# A three-helix minibinder against a Pricia sorting domain

The target is a T9SS type A sorting domain-containing protein from Pricia, possibly just one domain of it: MRIFYFSLFLLLTFTLTAQEPADFLNGRKLGTSEVKLYPNPTFGGVVNILTQANADKEITVYDVFGEVVLKDQINGKTLDVSRLAPGVYVLQISEGQQTITRKLVVK

The starting binder has 81 residues: EDEYQEFFKELLEIMKRARSSSSRSSKAAKKAYFGKLREKFEEIFEKIKENGDEELYEDFLDIFEDFKKKANEFYRSVENQ

This is the structural model for those sequences.
């Protein structure tokens, strides 16, 4: 009974936040906690990494065993992950003096 | 947030240490490496449960479940030889 409303409400909030590009947010400053990685999950191809500085980044991707499966330096927000097999990965993002870690899911 | 990043840094350090000790290893050494890594995952999960951060817990659960799936696939391949 009340559980349906709770579940429906959560589903609506997930779809609204997960599906839209952050063009409106480009005009505001992002801190380290607001580093965004999308789409996540991804079906391969390209993943966007949004940071406040939008500077050159060094990306290291680890599999769940700690092996480096992708290492790339990008001049913007776009990372090519088309070579990654389906699975769960840990992304390490280095930009300037900051290093941020995120989970990436490839389907 | 800072706690989210601290748990991920701990995980990566554990992975890096374990990997360097087993980098040229036999199948038996890989099994031992995966066992040690599993123990460290379980230790981190206990700390995360005490933290109460649901997003952190769910992210580490996804990582740990994928680890268990892939480790079990490796174990089966070794036993069939």
């Amino acid at each position: 009974m009340r559980i349906f409303y709770f579940s429906l409400f959560l589903l609506l909030t997930f779809t609204l936040t997960a599906q839209e590009p952050a063009d409106f947010l480009n005009g505001r400053k992002l801190g380290t906690s607001e580093v965004k990685l999308y789409p996540n999950p991804t079906f391969g191809g390209v993943v966007n990494i949004l940071t406040q500085a939008n500077a050159d980044k060094e990306i290291t991707v680890y599999d769940v065993f700690g092996e480096v499966v992708l290492k790339d330096q990008i001049n913007g927000k776009t990372l090519d992950v088309s070579r990654l097999a389906p699975g769960v990965y840990v992304l390490q993002i280095s930009e300037g003096q900051q290093t941020i870690t995120r989970k990436l899911v490839v389907k | 947030e800072d706690e989210y990043q601290e748990f991920f840094k701990e995980l990566l350090e554990i992975m890096k240490r374990a990997r360097s000790s087993s980098s040229r290893s036999s199948k038996a050494a890989k099994k031992a490496y995966f066992g040690k890594l599993r123990e460290k995952f379980e230790e981190i999960f206990e700390k995360i449960k005490e933290n109460g951060d649901e997003e952190l817990y769910e992210d580490f659960l996804d990582i740990f479940e994928d680890f268990k799936k892939k480790a079990n696939e490796f174990y089966r391949s070794v036993e069939n030889q």

The site combines target strands bearing Tyr62, Val88, Val90 and Thr99 to Lys103 with a loop running from Asp63 to Glu67. Binder helices 1 and 3 lie against the strands, and all three helices reach the loop. All structures and binding outcomes here are computational estimates, not measurements.

Each step mutates the best design so far, called the reference, and is compared with it. Mutations always refer to the binder.

## Helix 1 and the aspartates of helix 3

What does E1D+F8M do at the binder's tip and in helix 1? It gives a far better predicted binder, which becomes the reference. Phe8 lies against the target's Val90 and Thr101, while Met8 keeps only Thr101; residue 1 merely grazes the target in either form. The binder shifts, its Leu12 reaching target Gln92 and its Arg19 forming a salt bridge with target Glu67. Neither mutation can be credited alone.

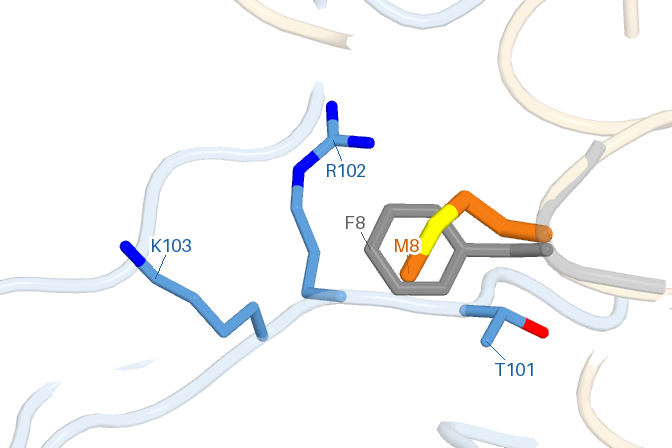
F8M near target Thr101, Arg102 and Lys103, with the old side chain gray, the new one orange and target residues blue. In every panel, a dashed line is a polar contact in that particular model; the text goes by what most predictions agree on, which may be fewer bonds.

How does D66A fare in helix 3? It is inferior by the score. Asp66 touches the target's Val64 and Val88 and hydrogen-bonds to the Val88 backbone. Alanine retains only the packing on Val88, so the lost bond is a plausible cause.

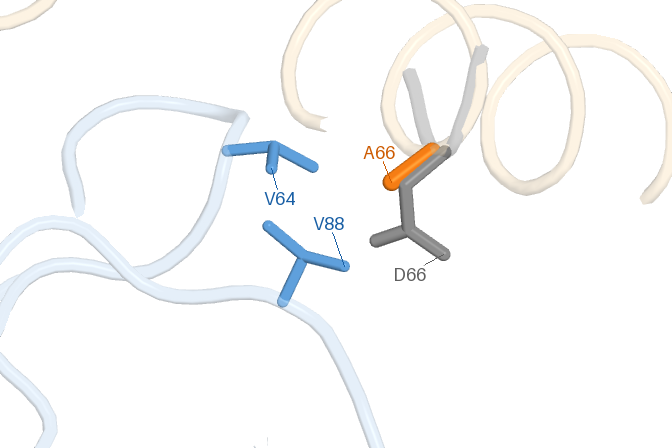
D66A beside target Val64 and Val88.

And D59N, which removes a charge from the same helix? Predicted binding is far poorer. The salt bridge to target Lys103 becomes a hydrogen bond, and binder Asp62 also stops packing against that lysine. Since the two side chains are similar in size, the charge probably matters.

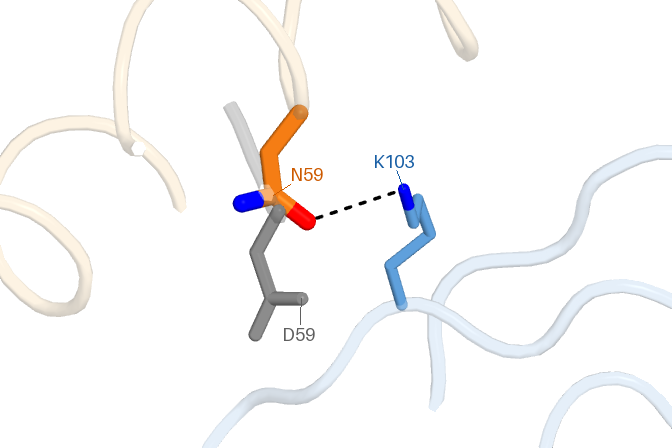
D59N beside target Lys103.

What happens with M8L in helix 1? The variant is far inferior by the score. Leucine keeps target Thr101 and adds Arg102, but binder Asp62 loses its packing on target Lys103, and binder Ile63 leaves target Val90. Methionine's flexible, unbranched chain may let the helices settle more favorably.

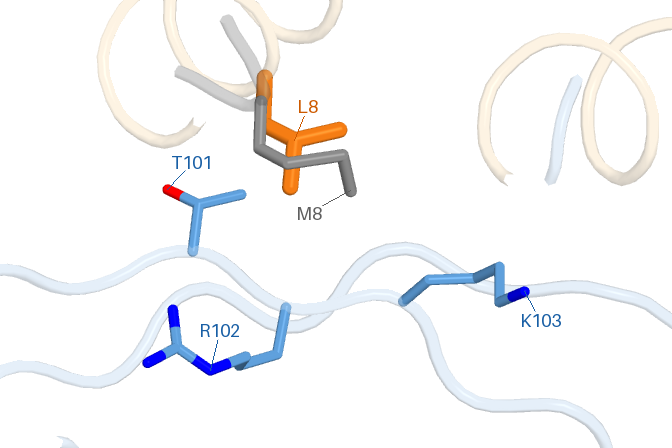
M8L near target Thr101, Arg102 and Lys103.

## Around the target's Phe65 loop

Where does K47A+K70I lead? To a far poorer predicted binder. Position 47, in helix 2, has no lasting target contact either way. In helix 3, Ile70 rests on target Phe65 as lysine does, while binder Asp66 loses target Val64. These modest changes do not clearly explain the drop or identify the mutation responsible.

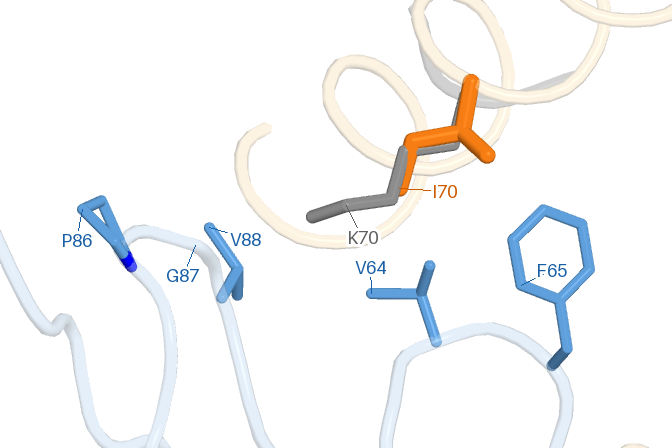
K70I near target Val64, Phe65 and Val88.

What about Y33F+D66R, in helices 2 and 3? By the score, the pair is far inferior. Without its hydroxyl, residue 33 loses its hydrogen bond to the target's Phe65 backbone. Arg66 bonds to the backbone of target Pro86 in place of Val88. Either change could be costly, and the second echoes D66A.

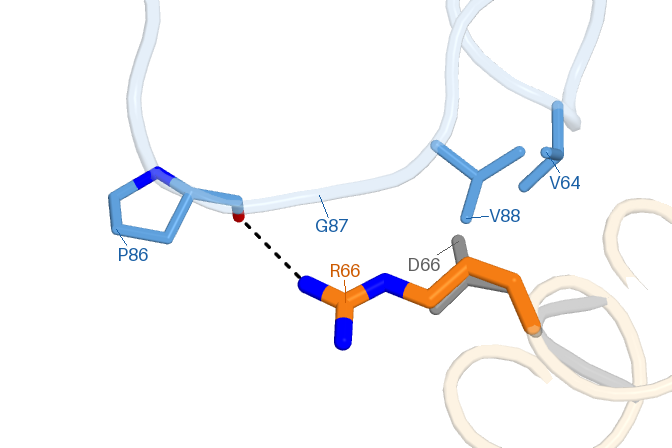
D66R near target Val64, Pro86, Gly87 and Val88.

How does R19N affect helix 1? The score is about level, and the reference stays. Asparagine gives up the salt bridge to target Glu67, still touches Gly66 and Glu67, and hydrogen-bonds to the Phe65 backbone. One polar interaction may compensate for the other.

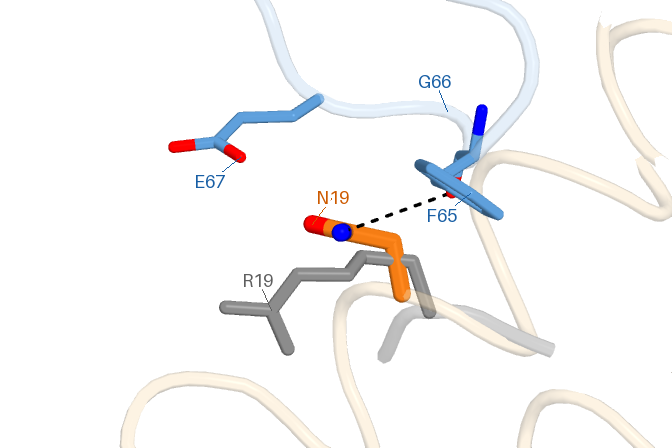
R19N beside target Phe65, Gly66 and Glu67.

## The strand face and its surroundings

What comes of Q5N, which shortens a helix 1 side chain by one carbon? It is a better predicted binder and becomes the reference. Like glutamine, Asn5 touches target Thr32 and bonds to the Thr101 backbone. It loses Ile100 but adds hydrogen bonds to the target's Thr99 backbone and Arg102. The shorter amide seems well placed for these polar partners.

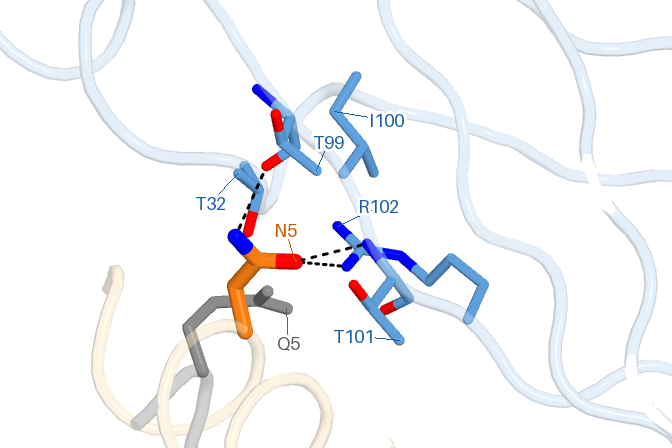
Q5N among target Thr32 and Thr99 to Arg102.

How about I63L, which moves a branch point in helix 3? Predicted binding is far poorer. Both isomers lie on target Val88 and Val90, but the binder shifts, parting its Asn5 from target Thr32 and its Leu12 from target Thr101. Shape here may influence how helix 1 sits.

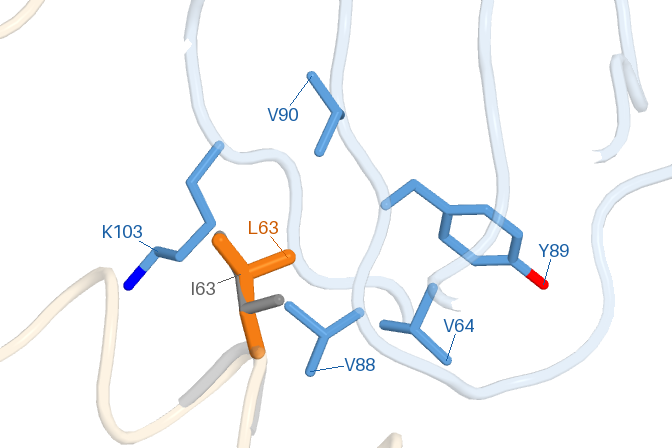
I63L near target Val88, Val90 and Lys103.

What follows from E43D in helix 2? The design is inferior by the score. Neither residue holds a target contact, though the pose moves and binder Phe7 leaves target Tyr5. Aspartate's weaker helix preference could contribute, but the contacts offer little explanation.

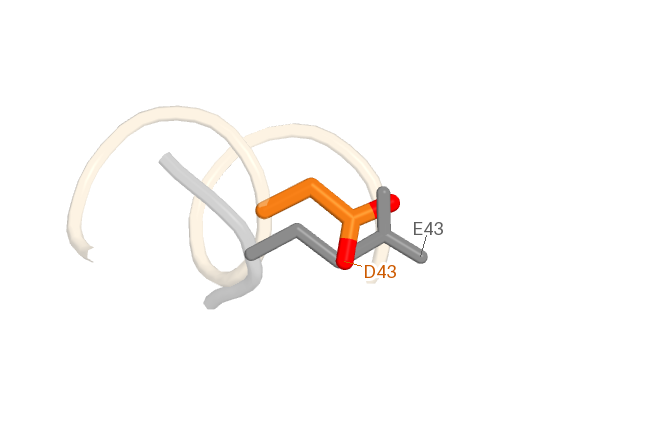
E43D, with no target residue close enough to be drawn.

What does L12Y+K70M bring? A far poorer predicted binder, with no reliable placement on the target. In the reference, Leu12 nestles among target Tyr62, Val90, Gln92 and Thr101, while Lys70 lies on target Phe65. Tyrosine might crowd the first spot, but the two effects cannot be separated.

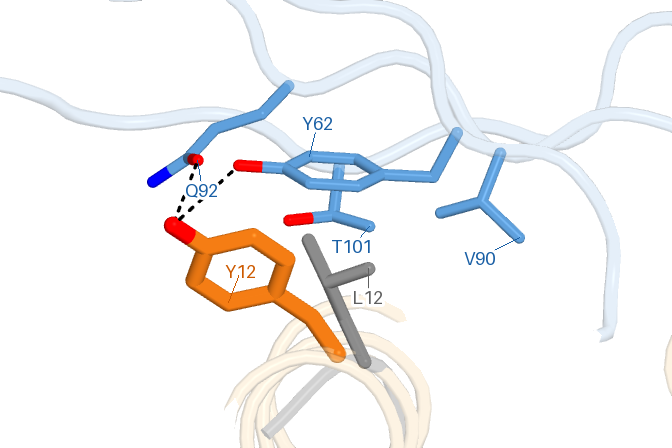
L12Y with target Tyr62, Val90, Gln92 and Thr101.

And L12F on its own? It is far inferior by the score. The ring keeps leucine's partners, but the binder moves, and its Asn5 loses target Thr32 and the bond to Thr99. Extra bulk probably displaces helix 1.

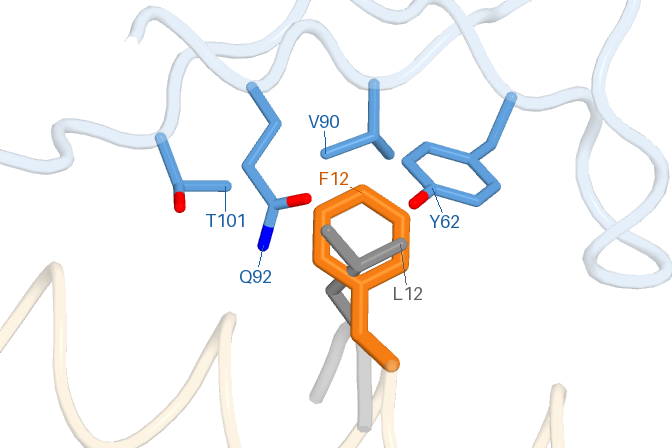
L12F with target Tyr62, Val90, Gln92 and Thr101.

How does D62Y play out in helix 3? The result is a poorer predicted binder. Tyrosine spreads across target Val88, Lys103 and Val105 but cannot keep aspartate's salt bridge to Lys103. As at binder position 59, charge appears valuable, here more so than added surface.

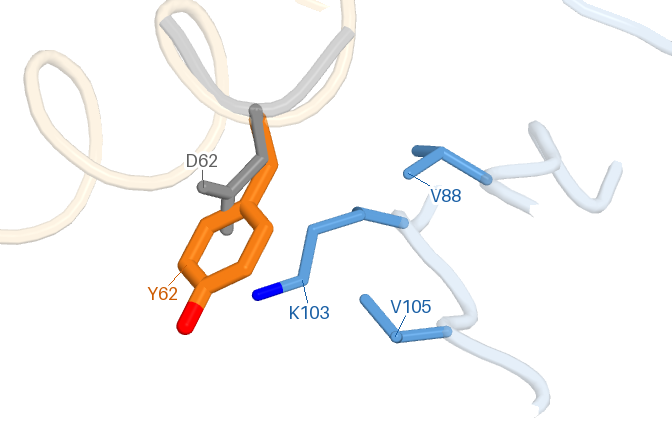
D62Y beside target Val88, Lys103 and Val105.

## The flanks of helices 1 and 2

What is the effect of E3R+L37F? The score rates it far inferior. Position 3, in helix 1, has no persistent target contact before or after. Leu37, in helix 2, rests on target Phe65, whereas Phe37 only brushes Val64. That loss may matter, although the charge reversal could also contribute.

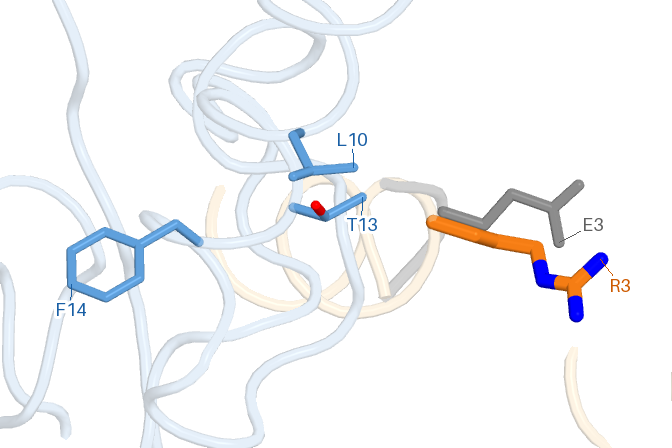
E3R near target Leu10, Thr13 and Phe14.

What about E6L+I44L, in helices 1 and 2? Predicted binding is poorer. Neither position engages the target consistently, yet the pose shifts and binder Asn5 and Asp62 lose their packing on target Thr32 and Lys103, respectively. Any effect seems indirect, and its source is unclear.

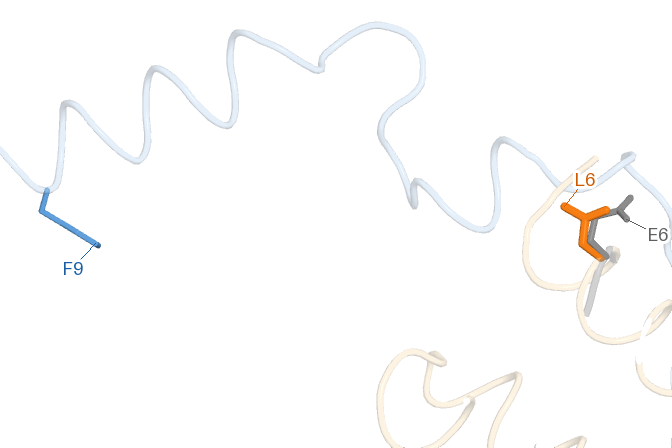
E6L near target Phe9.

How does L12K+K40L turn out? It is a far poorer predicted binder, and its position on the target is uncertain. Lys40, in helix 2, has no stable target contact to lose. Lys12 puts a charge into leucine's partly hydrophobic niche, making it the likelier cause, though it is not tested alone.

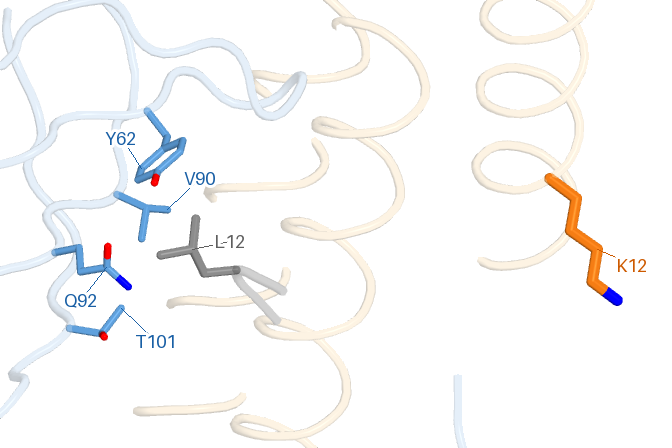
L12K laid onto the earlier pose, with target Tyr62, Val90, Gln92 and Thr101.

What does F34L do in helix 2? It is superior by the score and becomes the reference. Leucine lies against target Phe65 just as phenylalanine does, and after a shift binder Lys30 joins it there. The smaller side chain may let the helix fit more closely around the ring.

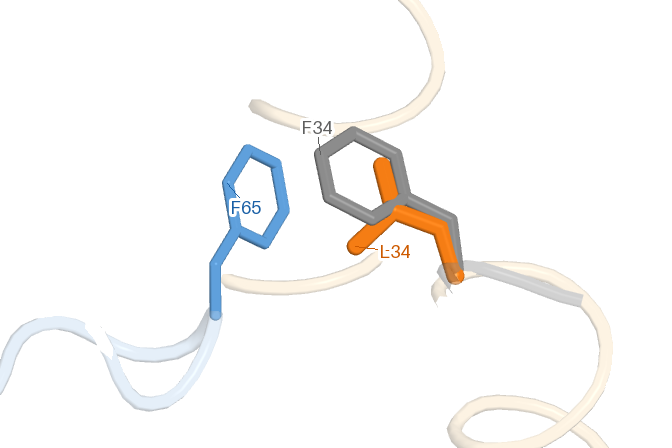
F34L beside target Phe65.

## The interface as a whole

The best design carries E1D+Q5N+F8M+F34L and is a far better predicted binder than the start, with a confidently modelled interface: DDEYNEFMKELLEIMKRARSSSSRSSKAAKKAYLGKLREKFEEIFEKIKENGDEELYEDFLDIFEDFKKKANEFYRSVENQ

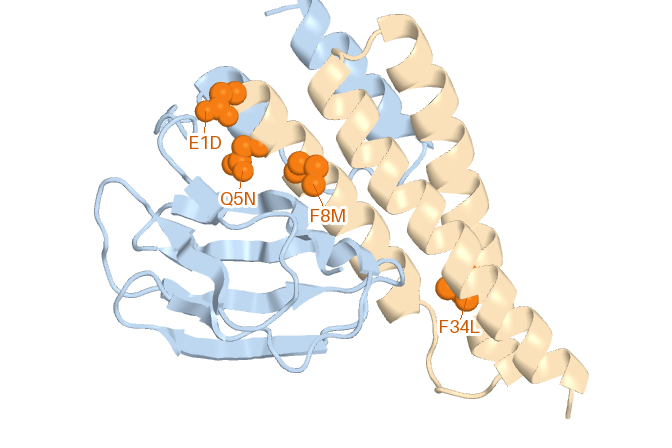
The final complex, with the target pale blue, the binder pale orange and side chains that differ from the start as orange spheres.

Along the target's strands, the predictions favor well-fitted, medium-sized hydrophobic residues: binder Met8 on Thr101, Leu12 among Tyr62, Val90, Gln92 and Thr101, and Ile63 over Val88 and Val90. Polar groups complete this face. Binder Asn5 and Asp66 bond to the target's backbone, while binder Asp59 and Asp62 pair with its Lys103.

Around target Phe65, the favored design places binder Leu34, Leu37 and Phe67, together with Lys30, Lys70 and Ala71, while Tyr33 bonds to the loop's backbone. Only Leu34 among these is supported by a single-mutation comparison. Nearby, binder position 19 accepts arginine or asparagine.

The predictions argue against aromatic bulk, and probably charge, at binder position 12, against leucine at 8 or 63, and against replacing the aspartates at 59, 62 and 66. They also favor caution at positions without direct target contact, where even a conservative mutation can lower predicted binding.